The target is a flavin reductase-like domain-containing protein from Agaricomycetes, possibly a single domain of it: MLPARFVPTRRAPRRNTWKDVSRLYTSSDSSVEETRQHLRELLRETAQSVAVVTSLLPTAESNNPQHPHSPTPRPAYHGATLSSFTSIALDPLPLVAFSLRVPSRMASALRTRADKYKALTAAHLVINVLSAIQPHLAERFARPDLYSRPFEDSEVHWTPSEDGLPIISGALGALSCSLVGPPLPLTDLRWMGKKPMSDGNVEAQELAGGGGLASELFIARVLRIERVPPPESDGNDDGLRTLPLLYHRRQYATVCDLEKP

The starting binder is an 87-residue miniprotein: GDDPLEEAFSNISYGTPEDFPDEVLEARLAYLENEKEETLQELEDLDEMGDGEGVEEAREINEKYLKNLEAQIKEIRSILRRNRRRR

Backbone model:
């Protein structure tokens, strides 16, 4: 592989992109598609914290393993590995943000509950920031096609928060949160309360891009930092328990120090 | 790390349906169609519960999920149809 200072030709224009006219309405133009592809490639090279959002979702009798014959929908534990997570403010309120790729049952549940939680002060989700000992948990909650009932897995250990929500044992930290408002759909930026400023063609191109694969953006107020129980087994993973779980180049990773000054 | 099935199904991936071979897209489609069937069954079960406590919230959650499932199913089917025409 060439040294990093060899800049790839990031301006390789596509001379015949105009022949893709049939995709103009439903997708972005070729410059937006090229930018999306380059961004995707760059994001794979960054390291991102891995977290799992946990909550209680009402589930009908047939799909609720905790209350399999209940005459009313009863809460069931749910979790989802986050596609992104970041702090966004400490003042005036401690705020975090994350996104969930759709389709996601967690995203649908949190969207539905955000409209109803204006009058509530209790937490309705926990963000579990995973430690480097937990790639198996990240996998369990990232792959619902393989792991349909992750809370029934004997390797998933958790305790209830003050609000009854799962706190994953062995996590680096856990945040009890409430949503500050409805999640923001990213397929249509009109939630910003303004139409995009455009010369017409740009607006049509933006609306055509990525329509079926959007994420939803969630902004949450951190109500408490939870005490996280240690992992159930005392393995020989000294130090890794205090290190973050990261996702980098499609692999789980953690940090190491650079040379100390 | 280079397993296209893992990338297509993981919700921490940056891939989009156009990034994946048709075989992977067909596996993704089958998963989503099964999720749609399970969601429709959940909605039917909720209908049988009537207007009990929490039923409207549960119904709303499943209706939003179903809408998103149908959107992705439609997109994947469109991609597969276009790929077959190129052949």

The site is rich in arginine. The binder's first helix and following loop lie among target R40, R44, R101 and R250, near Y247 and Y252. Its second and third helices meet the target around P58–P73 and P103–K116. All structures and binding outcomes here are computational predictions, and none has been measured experimentally.

Each mutant is compared with the baseline, the best design so far.

## Mutant 1

Problem: Binder loop residue I12 nestles against target T81, L82, S83, Y247 and Y252, while the G15 backbone hydrogen-bonds to target R101. What do I12Y and G15E do?

Solution: The modelled interaction gets weaker. E15 forms a salt bridge with target R40, but Y12 finds no lasting contact, and binder N11 loses target A142. The tyrosine hydroxyl may suit this pocket poorly, or replacing the flexible glycine may displace the loop.

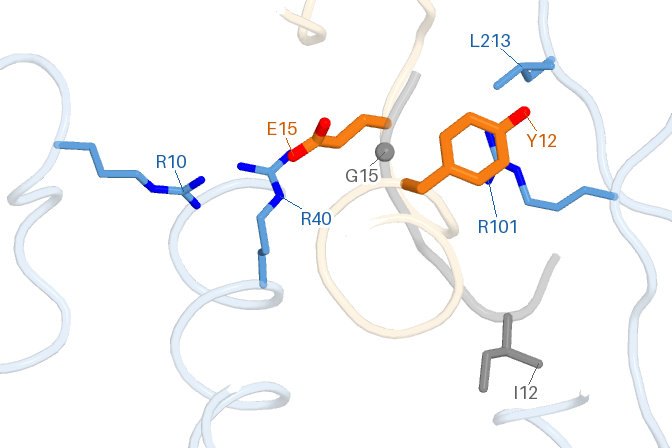
I12Y and G15E near target R40 and R101, with the old binder laid onto the new pose (old side chains gray, new ones orange, target residues blue). Only one of the repeated predictions is pictured each time, with dashes for its possible hydrogen bonds; the text goes by what most predictions agree on, which may be fewer bonds.

## Mutant 2

Problem: Binder E6 sits near the like-charged target E139, and E57 pairs with target R113. Binder Y65 rests on target P103, S104 and R105, with a backbone hydrogen bond to S108. How do E6M, E57D and Y65I fare?

Solution: Predicted affinity falls sharply, and the binder cannot be placed reliably. Losing the broad ring of Y65 is a plausible cause, though the substitutions cannot be separated.

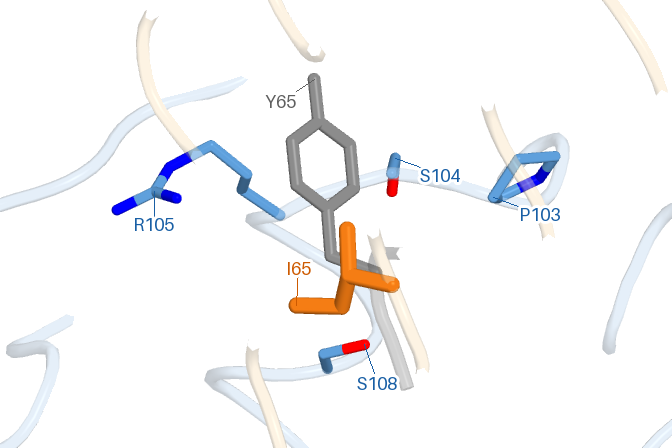
Y65I with target P103, S104, R105 and S108.

## Mutant 3

Problem: Binder D19, in the loop, forms a salt bridge with target R40, and N62, in the third helix, hydrogen-bonds to target R105. What follows from D19H and N62K?

Solution: The mutant ranks far worse, with no dependable binding mode. Removing a negative charge beside one arginine and adding a positive charge beside another probably works against this basic surface.

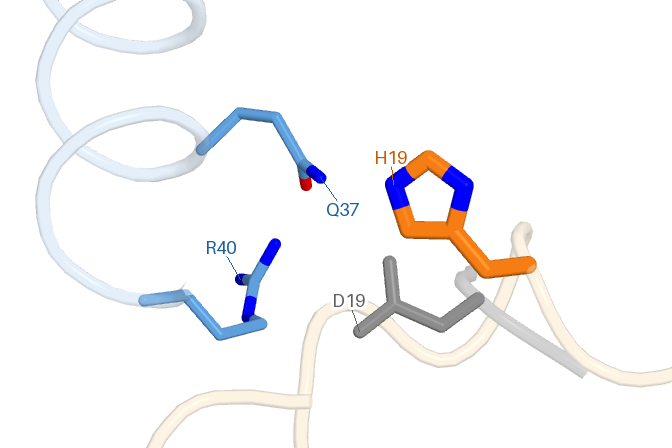
D19H near target Q37 and R40, laid onto the earlier pose.

## Mutant 4

Problem: Binder Y31 lies against target P144 and D145, M49 against A60, T72 and P73, and L69 against P103. What happens with Y31T, M49K and L69M?

Solution: The combination is computed to be strongly unfavorable, and the complex becomes uncertain. Each position meets a proline, so removing the ring at 31 or adding charge at 49 could spoil nonpolar packing.

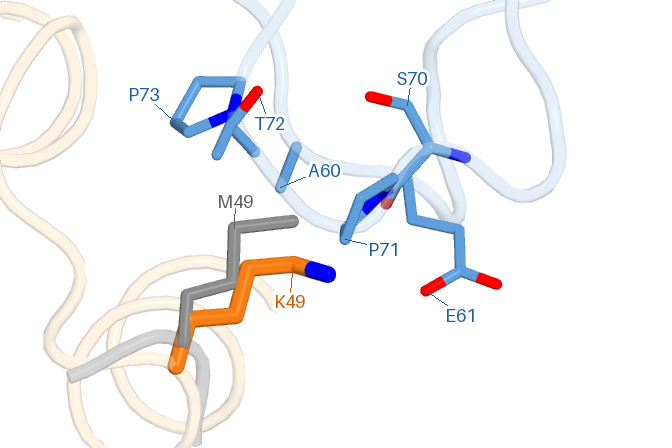
M49K near target A60, T72 and P73, laid onto the earlier pose.

## Mutant 5

Problem: In the binder's loop, N11 makes a backbone hydrogen bond with target A142, I12 occupies the pocket by Y247, and Y14 lies along R40, L43 and R44. Where do N11G, I12Q and Y14D lead?

Solution: The modelled interaction gets much weaker, and no convincing arrangement emerges. D14 could in principle pair with an arginine, but losing the hydrophobic bulk at 12 and 14 likely costs more.

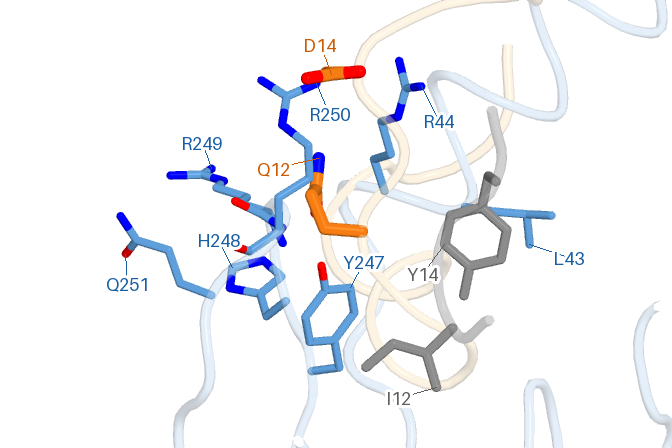
I12Q and Y14D near target L43, R44 and Y247, laid onto the earlier pose.

## Mutant 6

Problem: Binder G15 offers its backbone to target R101, and Y31 covers target P144 and D145. What is the effect of G15N with Y31L?

Solution: Predicted affinity falls steeply, leaving the binder's position unresolved. Both positions have changed in earlier mutants that ranked worse. The loop may need glycine's freedom, or target P144 a flat ring.

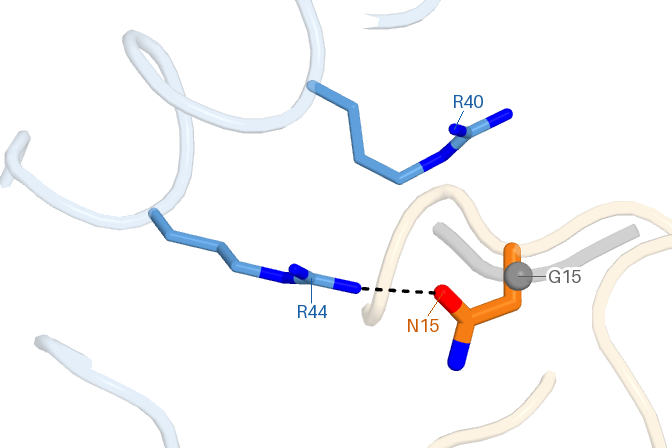
G15N with target R40 and R44.

## Mutant 7

Problem: Binder N11 contacts target A142, and K64, in the third helix, lies against target R111. How do N11D and K64Y compare with the baseline?

Solution: The mutant ranks about the same. Y64 touches target S108, R111 and E216 and hydrogen-bonds to E216. However, D11 only grazes the target, and binder T39 and N62 lose their hydrogen bonds to target R105. Gains and losses may cancel.

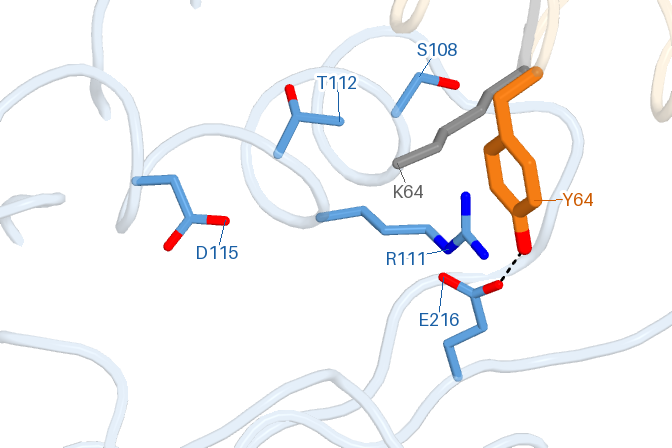
K64Y with target S108, R111 and E216.

## Mutant 8

Problem: Binder loop residue P17 has no persistent target contact. E60, in the third helix, touches target T112 and pairs with K116, but also sits near the like-charged D115. What do P17M and E60S change?

Solution: Predicted affinity holds roughly level. M17 finds no partner either, and S60 merely brushes T112. The lost salt bridge may have been worth little, given the repulsion beside it.

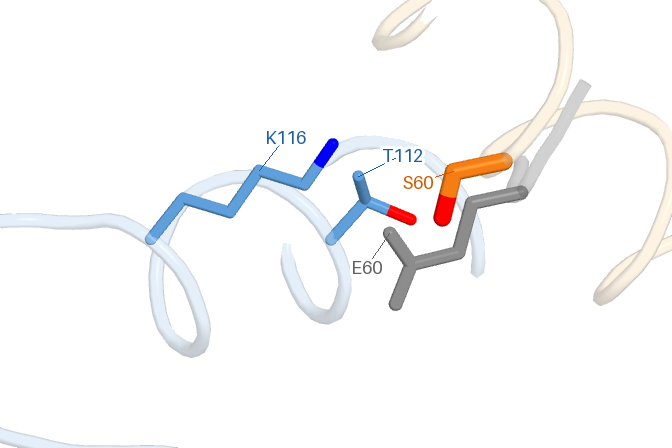
E60S with target T112 and K116.

## Mutant 9

Problem: The backbone of binder S10 hydrogen-bonds to target R101, Y31 meets P144 and D145, and loop residue G54 skims P73. What comes of S10I, Y31H and G54V?

Solution: This set is computed to be very unfavorable, with no trustworthy placement. Branched side chains may strain the loops at 10 and 54. Y31 is also replaced again, though never on its own.

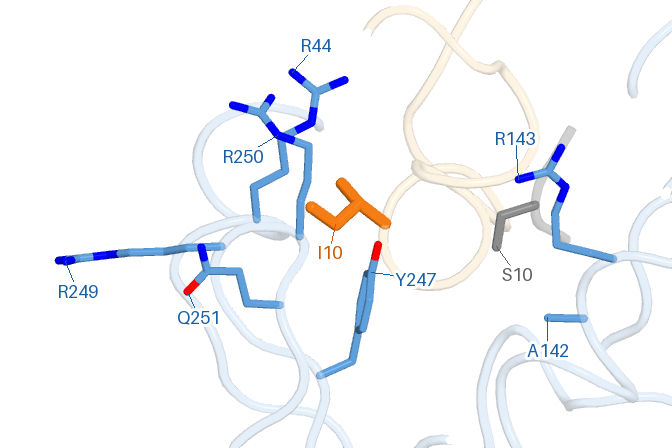
S10I near target A142, R143 and Y247, laid onto the earlier pose.

## Mutant 10

Problem: Binder I12 sits in the pocket by target Y247, and L69 leans on target P103. What happens when I12F and L69F put rings at both?

Solution: The mutant ranks far worse, and its docking is uncertain. Either ring might crowd its surroundings, but this pair alone cannot show which.

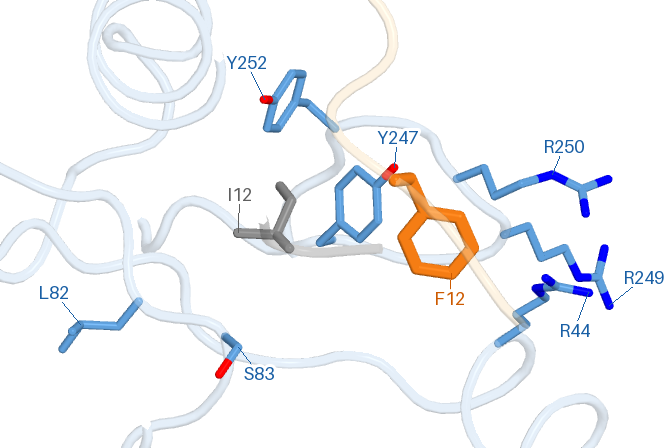
I12F near target L82, S83, Y247 and Y252, laid onto the earlier pose.

## Mutant 11

Problem: Binder I12 again starts in its pocket, and loop residue T16 only just reaches target R40. What does I12F do alongside T16L?

Solution: Predicted affinity rises, and this mutant becomes the baseline. F12 contacts target V50, T81, Y247 and Y252, while L16 rests against target R36. Binder N11 gains a backbone hydrogen bond to target S83. Both substitutions add nonpolar surface, and either may help. Since phenylalanine can fit at 12, L69F becomes the likelier problem in the previous mutant.

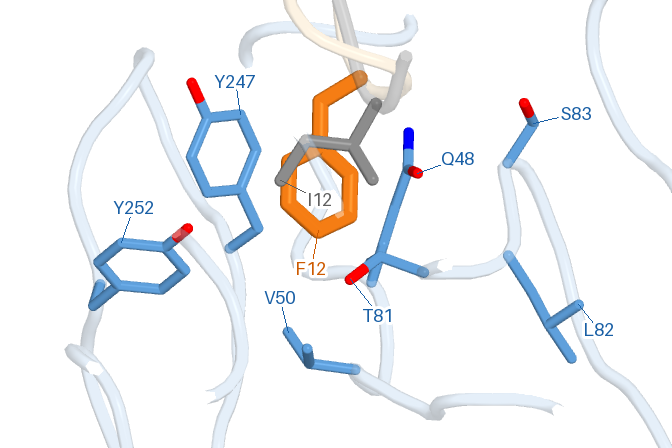
I12F with target V50, T81, Y247 and Y252.

## Mutant 12

Problem: Binder L16 now touches target R36. In the second helix, T39 hydrogen-bonds to target R105, and E42 to T59 and the A60 backbone. How do L16T, T39Y and E42D fare?

Solution: The modelled interaction gets far weaker, without a reliable complex. Aspartate may fall short of E42's partners, and tyrosine may crowd R105. With those changes present, the reversal at 16 cannot be judged.

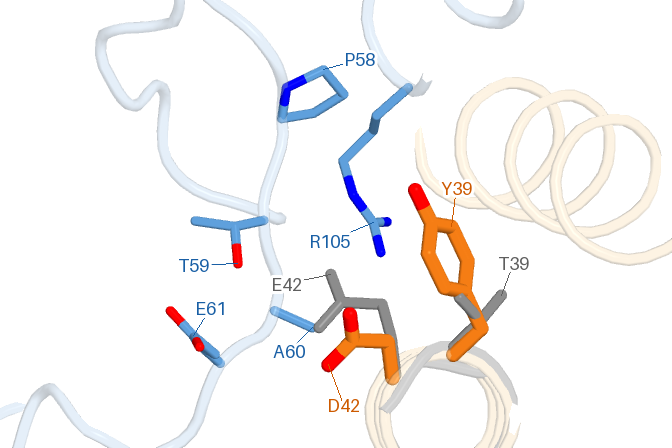
E42D and T39Y near target T59, A60 and R105, laid onto the earlier pose.

## Mutant 13

Problem: Binder E6 still faces target E139, S13 makes only glancing contact with R101, and K64 lies against R111. What results from E6F, S13G and K64Y?

Solution: The combination is computed to be favorable and becomes the baseline. F6 settles against target E139, A142, R143 and Y247, replacing a likely repulsion with packing. Y64 again hydrogen-bonds to target E216 and touches S108 and R111. G13 still hardly meets R101 but may let the loop relax, since binder N11 gains contacts with target L100 and R101. No single substitution can take the credit.

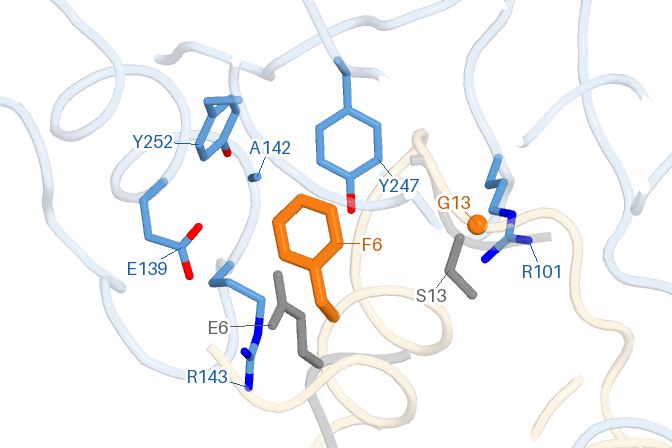
E6F and S13G with target R101, E139, A142, R143 and Y247.

## Mutant 14

Problem: Binder P17 makes no regular target contact, and E57 forms a salt bridge with target R113. What do P17L and E57F bring?

Solution: Predicted affinity is essentially unchanged, so neither is kept. L17 reaches target L213, and F57 lies among target P58, T112, R113 and Y117. The new packing may only offset the lost salt bridge.

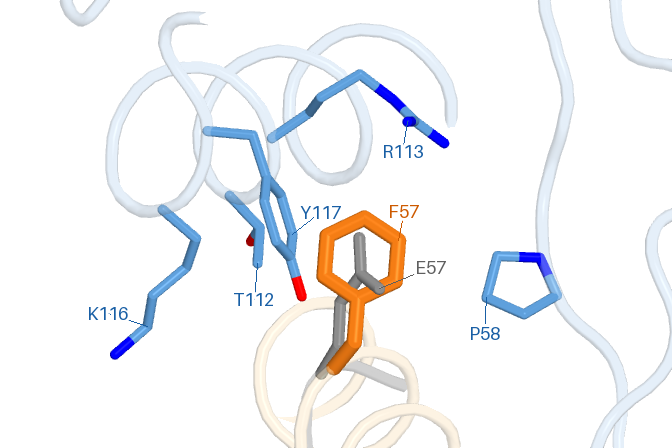
E57F with target P58, T112, R113 and Y117.

## What the target wants

The best design overall is mutant 13, which carries E6F, I12F, S13G, T16L and K64Y and ranks better than the start, with a confidently modelled interface: GDDPLFEAFSNFGYGLPEDFPDEVLEARLAYLENEKEETLQELEDLDEMGDGEGVEEAREINEYYLKNLEAQIKEIRSILRRNRRRR

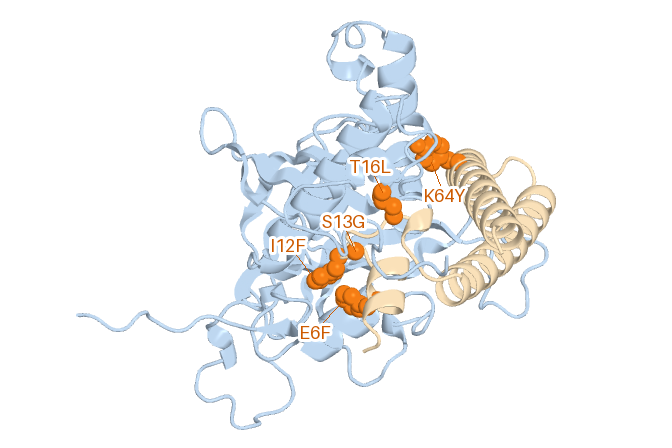
The final complex, with the target pale blue, the binder pale orange and side chains that differ from the start as orange spheres.

The predictions favor a binder whose first helix and loop supply hydrophobic side chains: F6 and F12 around target Y247, Y14 along R40, L43 and R44, and L16 against R36. Backbone hydrogen bonds from binder S10 and G15 hold target R101.

On the other helices, the favored design covers target prolines with binder Y31, M49, I61, Y65 and L69, and reaches target E216 with Y64. Acidic binder residues E7, D19, E35 and E38 meet target arginines, while E42 hydrogen-bonds to the target A60 backbone. Binder positions 17, 57 and 60 appear more tolerant.

The predictions disfavor mutants that put polar groups at binder position 12, replace G15, Y14, Y31 or Y65, enlarge L69, shorten E42, or add positive charge near target R105. Each of these changes came with others, so they are cautions rather than isolated effects.